Scientist: The target is the bacterial cell shape determination protein CcmA: MKSESDLKIEKLLKKGVKIPNPESIEIGPEVDTNRISGDGVVIYSGCKIFGRSMLILQGSILGYEGPVTIESCQIGPHVELKGGFFRNAVFLKKSSMGSGANVREGTILEEESSGRPPRL

The starting minibinder is: QPLNLSREEYLEAARDLVKYLFDLFGIPGADNLRVEEREGSDGYPALRFINPQGRSFLFKSASAFAEAFPLQFGETAEEYIRRKRQ

Here is the predicted structure of the unmutated complex.
């Protein structure tokens, strides 16, 4: 008998989510797999994903540098969360956070403008 | 320009988005939000909405607001305001 997490992982794999090590990740019982895009999404080893409001849009990558534990975040397209803990936050398109992050509610992260001069 | 909204319309839509996020994340006090305005760009202030317990969300720019709004509501802030005010 498969766990609810295992059934959700199977559904994500079937819709196209890349999960290199599926036995290493956990998907919480409240997570709606219909809110996770199958287009270009990658979930690396050790990631844990929780919360009924969880949203992951196309092209987003979780856990490349280390495990991500994430709860109830709104993840826009092409976001990269390299490792750490994230809760009740909004990540707008093409934003990224390096490994070791600890993010709480009240955060709305935009694409970083590194390499461009600041506006005066 | 990041928005096609009056200042009043911007504040209304932003308040509604923060109420939605408070509810989405299970944070109380969404009906008692105060707003703090800070210098922004392109004619729109940066906005912080704060509940009585000091928990808040900040839109650092009108462009951050303009992008965040359709992510949550599935339509632009402009479309939302026009529909709401029919």
């Amino acid at each position: 008998m498969k766990s609810e997490s295992d059934l959700k992982i199977e559904k994500l794999l079937k819709k196209g989510v890349k999960i290199p090590n599926p036995e290493s990740i956990e998907i919480g019982p409240e997570v709606d797999t219909n809110r996770i895009s199958g287009d270009g999404v990658v979930i690396y080893s050790g990631c844990k994903i929780f919360g009924r409001s969880m949203l992951i849009l196309q092209g987003s990558i979780l856990g490349y540098e280390g495990p991500v534990t994430i709860e109830s975040c709104q993840i826009g397209p092409h976001v990269e969360l390299k490792g750490g803990f994230f809760r009740n936050a909004v990540f707008l398109k093409k934003s990224s956070m390096g490994s070791g992050a600890n993010v709480r509610e009240g955060t709305i992260l935009e694409e970083e403008s590194s390499g461009r001069p600041p506006r005066l | 320009q990041p928005l096609n909204l009056s200042r009043e319309e911007y504040l209304e839509a932003a308040r509604d988005l923060v109420k939605y996020l408070f509810d989405l994340f299970g944070i109380p006090g969404a009906d008692n939000l105060r707003v703090e305005e800070r210098e922004g760009s392109d004619g729109y202030p940066a906005l912080r909405f704060i509940n009585p317990q000091g928990r808040s969300f900040l839109f650092k720019s009108a462009s951050a607001f303009a992008e965040a709004f359709p992510l949550q509501f599935g339509e632009t802030a402009e479309e939302y305001i026009r529909r709401k005010r029919q």

Every structure and binding outcome here is a prediction, with no experimental measurement behind it.

The first trial gives the binder tyrosine in place of Phe57, proline in place of Leu58, serine in place of Ala64 and leucine in place of Ala68. What do the originals touch?

Colleague: Phe57 rests on target Gly106 and Ile108, which Leu58 grazes. Ala64 meets target Glu110, and Ala68 brushes target Leu92. The variant is predicted to bind far more weakly than the starting design, our reference. No reliable pose emerges. Proline may disrupt the binder's third strand, but its effect isn't isolated.

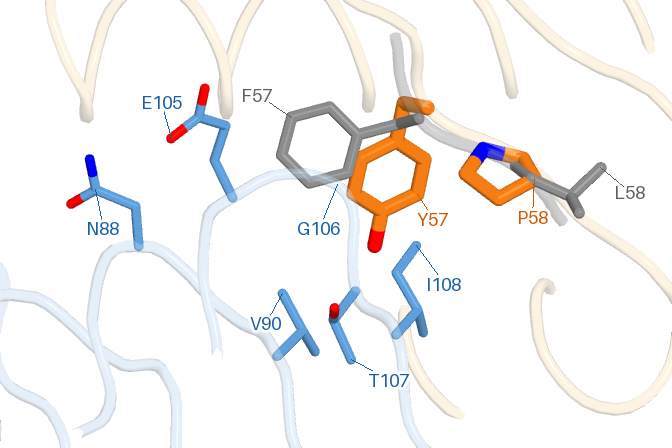
Tyrosine in place of Phe57 and proline in place of Leu58, overlaid on the earlier pose, with old side chains gray, new ones orange, and target residues including Gly106 and Ile108 blue. These views use one predicted model apiece and draw its polar contacts as dashes; the description keeps to bonds found in a majority of the models.

Scientist: What about just valine in place of Phe57, against target Gly106 and Ile108?

Colleague: Predicted binding is much weaker, with no dependable placement. In this sequence, valine may be too small to replace the ring's packing.

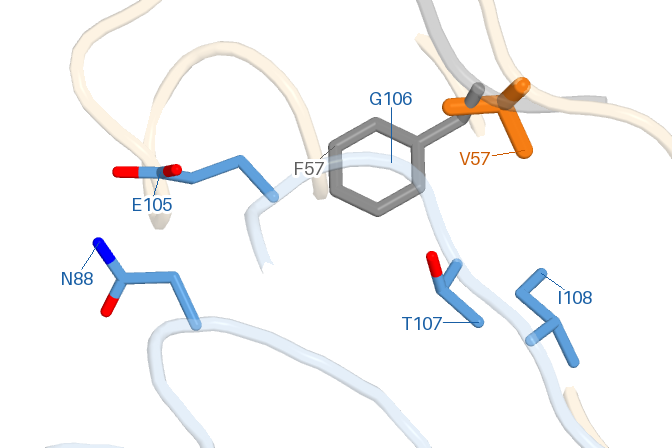
Valine in place of Phe57, near target Gly106 and Ile108.

Scientist: And serine in place of Glu67?

Colleague: Glu67, on the second helix, lies against target Leu92 and Lys93 and hydrogen-bonds to the latter's backbone. This design is expected to bind far more weakly, and its pose is uncertain. Serine probably cannot reach that same backbone.

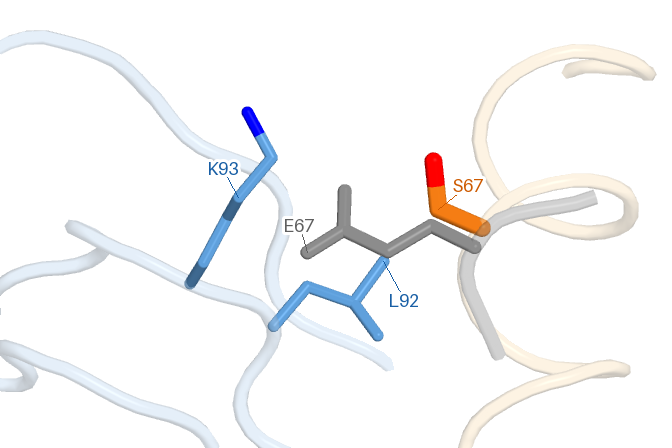
Serine in place of Glu67, beside target Leu92 and Lys93.

Scientist: Next come tyrosine in place of Phe25, isoleucine in place of Arg55, glutamine in place of Phe57 and leucine in place of Ala64.

Colleague: Phe25, on the first helix, nestles among target Ser72, Gln74, Asn88 and Ala89, and Arg55 forms a salt bridge with target Glu105. The other two cover target Gly106, Ile108 and Glu110. The prediction is much weaker binding, without a trustworthy complex. Removing the charge pair could contribute, though any of these mutations might be responsible.

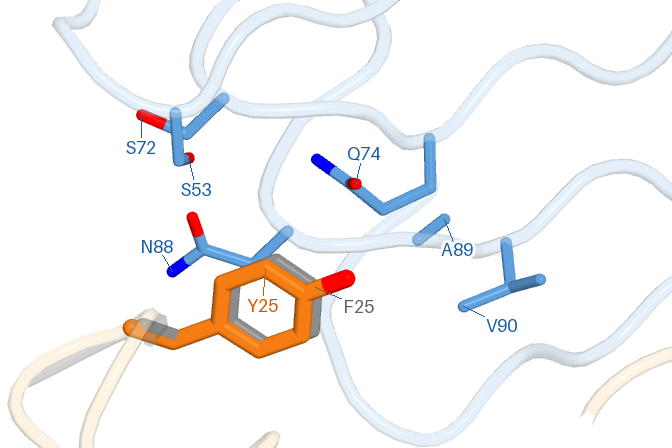
Tyrosine in place of Phe25, overlaid on the earlier pose near target Ser72, Gln74, Asn88 and Ala89.

Scientist: How does histidine in place of Gln72 fare?

Colleague: Gln72, on the second helix, leans on target Gln74. The mutant is predicted to bind far more weakly and cannot be placed reliably. Perhaps a rigid ring fits here less readily than a flexible amide side chain.

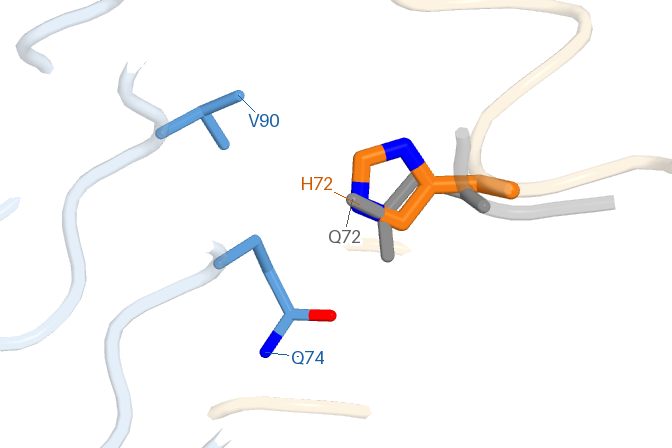
Histidine in place of Gln72, near target Gln74 and Val90.

Scientist: Suppose we combine proline in place of Ala30, valine in place of Phe57, glutamate in place of Leu58 and serine in place of Glu67.

Colleague: Ala30 is a loop residue without a steady target partner. Phe57 and Leu58 face target Gly106 and Ile108, while Glu67 meets target Leu92 and Lys93. This combination is predicted to bind more tightly and becomes the reference.

Val57 makes only light contact, but Glu58 forms a backbone-to-backbone hydrogen bond with target Gly106, and Ser67 hydrogen-bonds to target Glu111. Binder Leu24 gains a backbone hydrogen bond to target Ser53 and Ala68 settles against target Ile108, although Phe25 leaves target Ser72. Val57 and Ser67 each hurt alone, so the mutations seem to depend on one another, perhaps through a shifted fit.

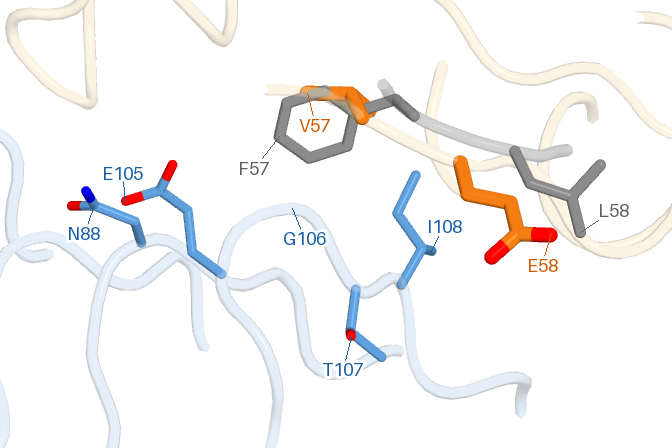
Valine in place of Phe57 and glutamate in place of Leu58, near target Gly106 and Ile108.

Scientist: From there, what about glutamate in place of Asp23, leucine in place of Ile27, histidine in place of Arg55 and glutamate in place of Ser67?

Colleague: Asp23 holds target Arg52 through a salt bridge and a backbone hydrogen bond. Ile27 and Arg55 engage target Glu105, and Ser67 bonds to target Glu111. Computed binding is far weaker, with no clear pose. Mostly neutral histidine may forfeit the Glu105 salt bridge, and the new Glu67 could repel target Glu111.

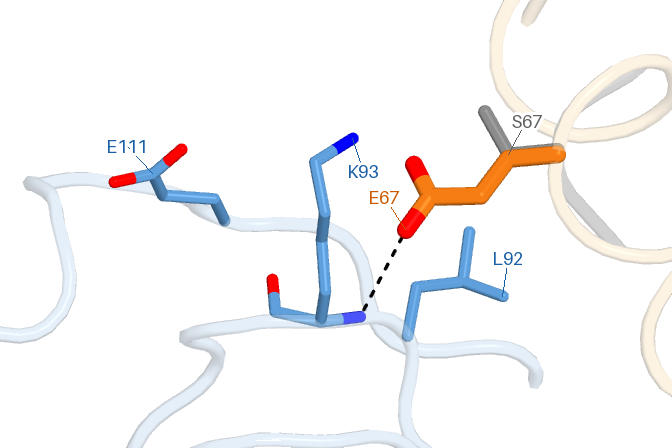
Glutamate in place of Ser67, near target Leu92, Lys93 and Glu111.

Scientist: And arginine in place of Ser56?

Colleague: That strand serine only skims target Glu105 and Gly106. With arginine, the binder is predicted to bind much more weakly. A nearby acid doesn't guarantee a useful salt bridge, and without a credible pose the cause stays unclear.

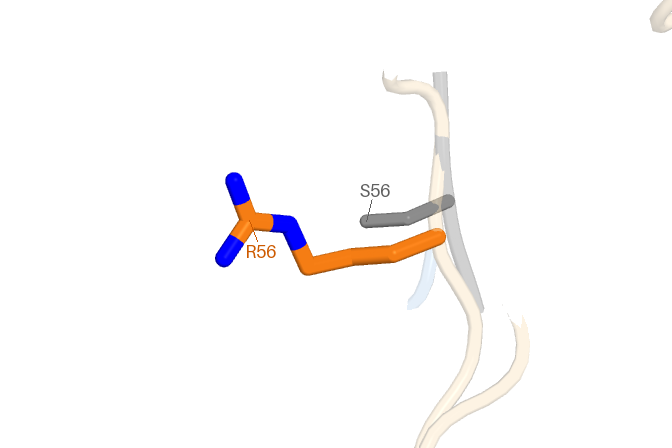
Arginine in place of Ser56, with no target residue close enough to draw.

Scientist: What does histidine in place of Tyr20 do?

Colleague: Tyr20, on the first helix, has no lasting target contact. The variant is predicted to bind more tightly, so His20 joins the reference. It has no steady partner either, but binder Gln72 gains a hydrogen bond to target Gln74. The effect is presumably indirect, and the contacts don't show how it arises.

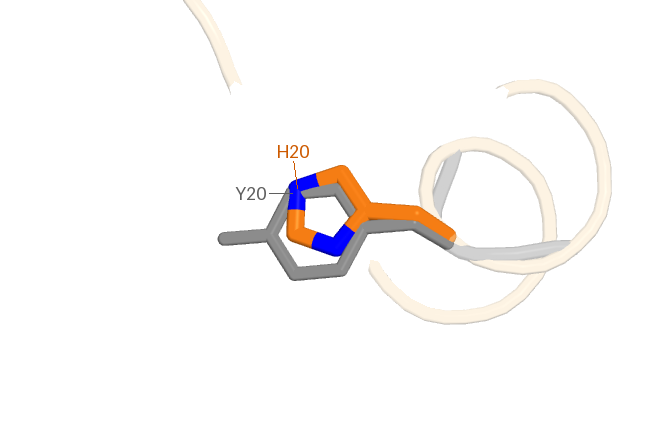
Histidine in place of Tyr20, with no target residue near enough to show.

Scientist: Now take methionine in place of Phe59 and tyrosine in place of Ser67.

Colleague: Phe59, on the third strand, presses on target Ile108, and Ser67 bonds to target Glu111. Tighter binding is predicted, and both mutations carry forward. Met59 hardly reaches Ile108, while Tyr67 lies against target Leu92 and Lys93. Binder Ser63 gains a hydrogen bond to target Glu110, and Ala64 gains a backbone one. The ring plausibly suits leucine and lysine's hydrocarbon stem, but neither mutation can be credited alone.

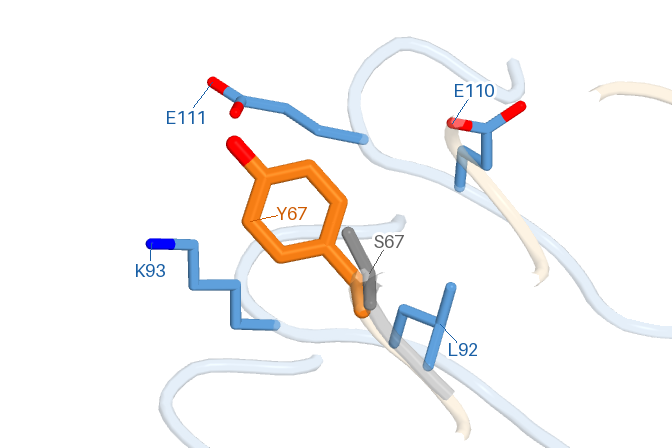
Tyrosine in place of Ser67, near target Leu92, Lys93, Glu110 and Glu111.

Scientist: How about alanine in place of Asp23, leucine in place of Phe25, glutamine in place of Ser63 and asparagine in place of Gln72?

Colleague: Phe25 sits against target Asn88 and Ala89, and the others hydrogen-bond to target Arg52, Glu110 and Gln74, respectively. This set is expected to bind far more weakly. No convincing arrangement appears, possibly because changing side-chain lengths misaligns several contacts at once.

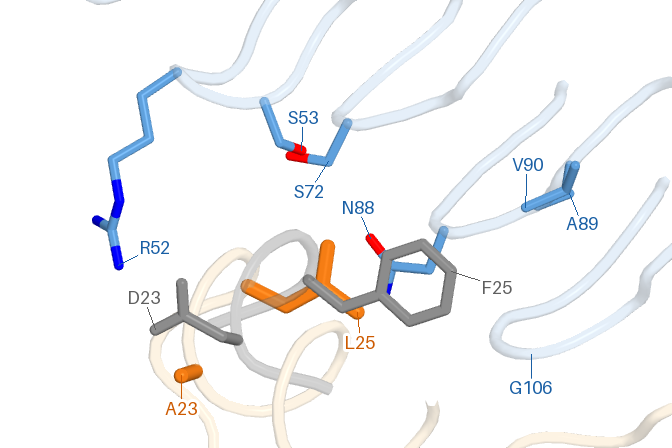
Leucine in place of Phe25 and alanine in place of Asp23, near target Arg52, Asn88 and Ala89.

Scientist: What of arginine in place of Ser61 and lysine in place of Ser63?

Colleague: Both serines, around the start of the second helix, hydrogen-bond to target Glu110. Modelled binding is much weaker. Arg61 makes a salt bridge with that glutamate, but Lys63 scarcely meets it, Ala64 loses its backbone bond to it, and Ala68 comes off target Ile108. Small side chains seem to allow a close approach that a charge pair cannot replace.

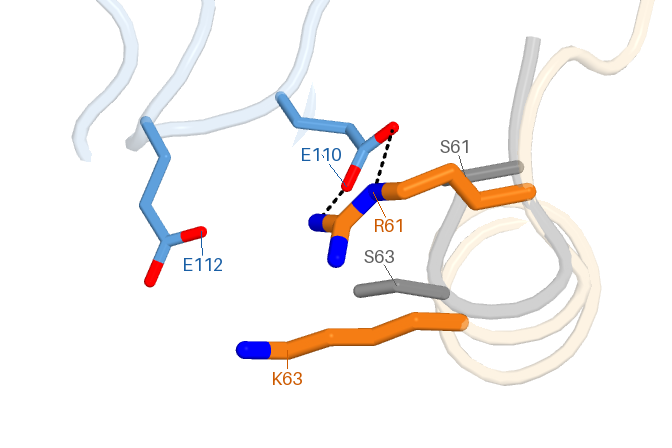
Arginine in place of Ser61 and lysine in place of Ser63, near target Glu110 and Glu112.

Scientist: Another trial has leucine in place of Phe25, lysine in place of Arg55, arginine in place of Ser56 and aspartate in place of Glu58.

Colleague: Phe25 contacts target Asn88 and Ala89, while the strand residues run along target Glu105 and Gly106. The design is predicted to bind far more weakly, and its position is unresolved. Arg56 is a suspect, having hurt alone earlier.

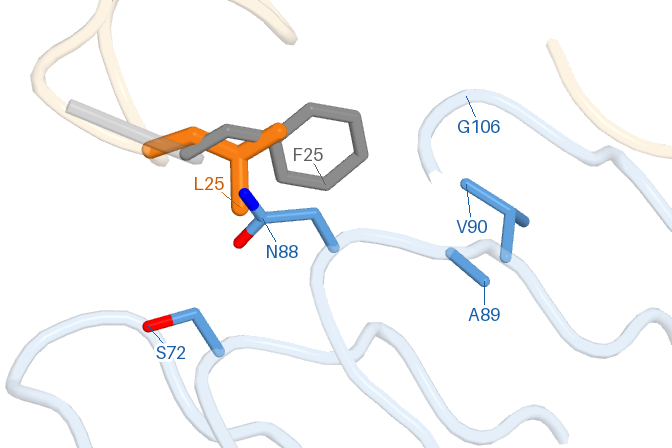
Leucine in place of Phe25, overlaid on the earlier pose near target Asn88 and Ala89.

Scientist: And threonine in place of Asp23, with alanine in place of Pro30?

Colleague: Asp23 has a backbone hydrogen bond to target Arg52, whereas Pro30 lacks a regular partner. Much weaker binding is predicted, with no settled pose. Losing either the negative charge near that arginine or proline's stiffening of the loop might matter.

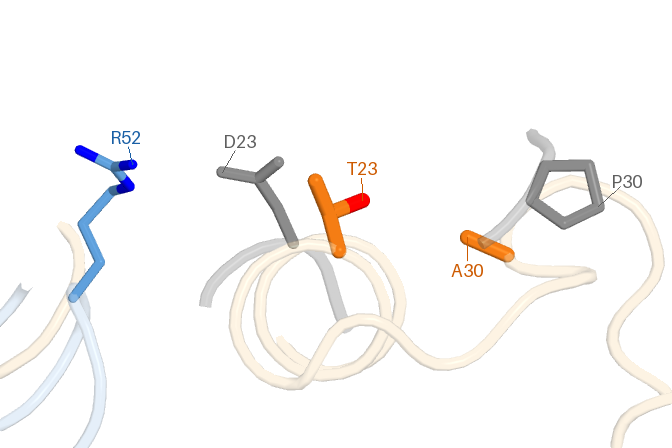
Threonine in place of Asp23 and alanine in place of Pro30, with target Arg52.

Scientist: What happens with leucine in place of Ile27 and leucine in place of Ala68?

Colleague: Loop residue Ile27 touches target Glu105, and Ala68 touches target Ile108. The pair is predicted to bind far more weakly. Leu27 keeps its partner and Leu68 reaches target Val90, Leu92 and Ile108. However, binder Ser63 and Ala64 lose their bonds to target Glu110, and Gln72 loses its packing against target Gln74. The added bulk may wedge the helix away.

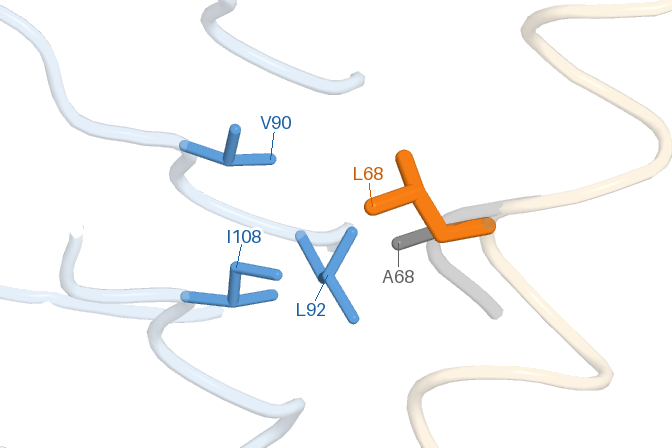
Leucine in place of Ala68, near target Val90, Leu92 and Ile108.

Scientist: And lysine in place of Ala64?

Colleague: Ala64 is tucked against target Glu110, with a backbone hydrogen bond. Predicted binding becomes much weaker, and no reliable complex forms. Despite its complementary charge, lysine probably lacks room.

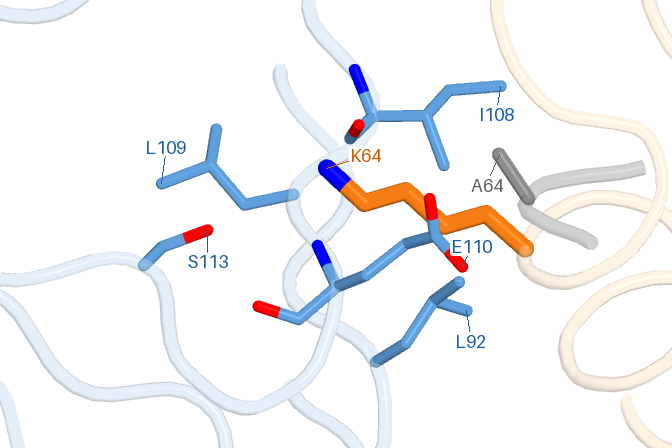
Lysine in place of Ala64, overlaid on the earlier pose near target Ile108 and Glu110.

Scientist: Consider threonine in place of Asp23, phenylalanine in place of Val57, glutamine in place of Lys60 and glutamate in place of Tyr67.

Colleague: Asp23 bonds to target Arg52, Val57 now rests on target Gly106, and Tyr67 covers target Leu92 and Lys93. Lys60, in a loop, has no steady contact. The variant is predicted to bind far more weakly. Phe57 spreads across target Glu105 through Ile108, Glu67 keeps Tyr67's partners and bonds to the Lys93 backbone, and binder Phe25 regains target Ser72 and Gln74. Yet Thr23 disengages, and binder Leu24 loses its backbone bond to target Ser53. Those losses may outweigh the gains.

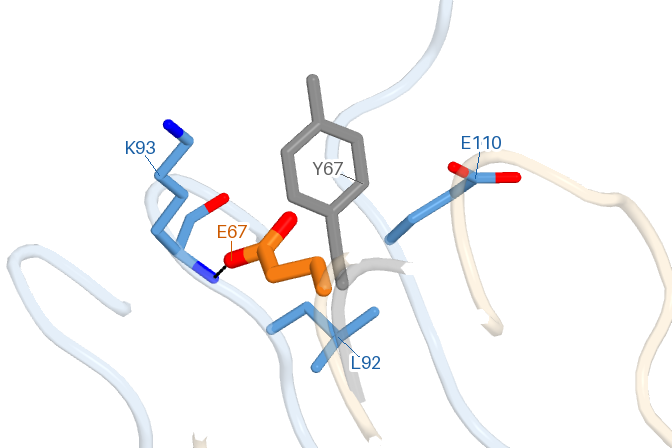
Glutamate in place of Tyr67, near target Leu92, Lys93 and Glu110.

Scientist: Which design is best overall?

Colleague: The one carrying His20, Pro30, Val57, Glu58, Met59 and Tyr67, which is predicted to bind far more tightly than the start: QPLNLSREEYLEAARDLVKHLFDLFGIPGPDNLRVEEREGSDGYPALRFINPQGRSVEMKSASAFAYAFPLQFGETAEEYIRRKRQ

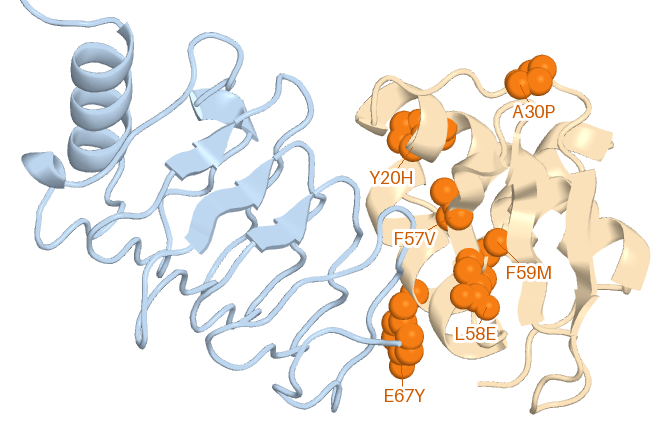
The final complex, with the target pale blue, the binder pale orange and side chains that differ from the start as orange spheres.

Scientist: So what does this target want from a binder?

Colleague: The predictions favor three cooperating patches. On the binder's first helix, they favor Asp23 and Leu24 making backbone hydrogen bonds with target Arg52 and Ser53, supported by hydrophobic Leu21 against target Val90 and Phe25 against target Asn88 and Ala89.

Along the strand, they favor positively charged Arg55 at target Glu105, which loop residue Ile27 also touches, and Val57 and the Glu58 backbone at target Gly106.

Around the second helix, they favor small Ser61, Ser63 and Ala64 at target Glu110, compact Ala68 at target Ile108, aromatic Tyr67 over target Leu92 and Lys93, and the Gln72 amide at target Gln74.

They disfavor long, positively charged side chains at binder position 56 or around target Glu110, and extra packing that costs backbone hydrogen bonds. The preferences at binder positions 57 and 67 depend on the rest of the sequence, so those residues are best judged in combination.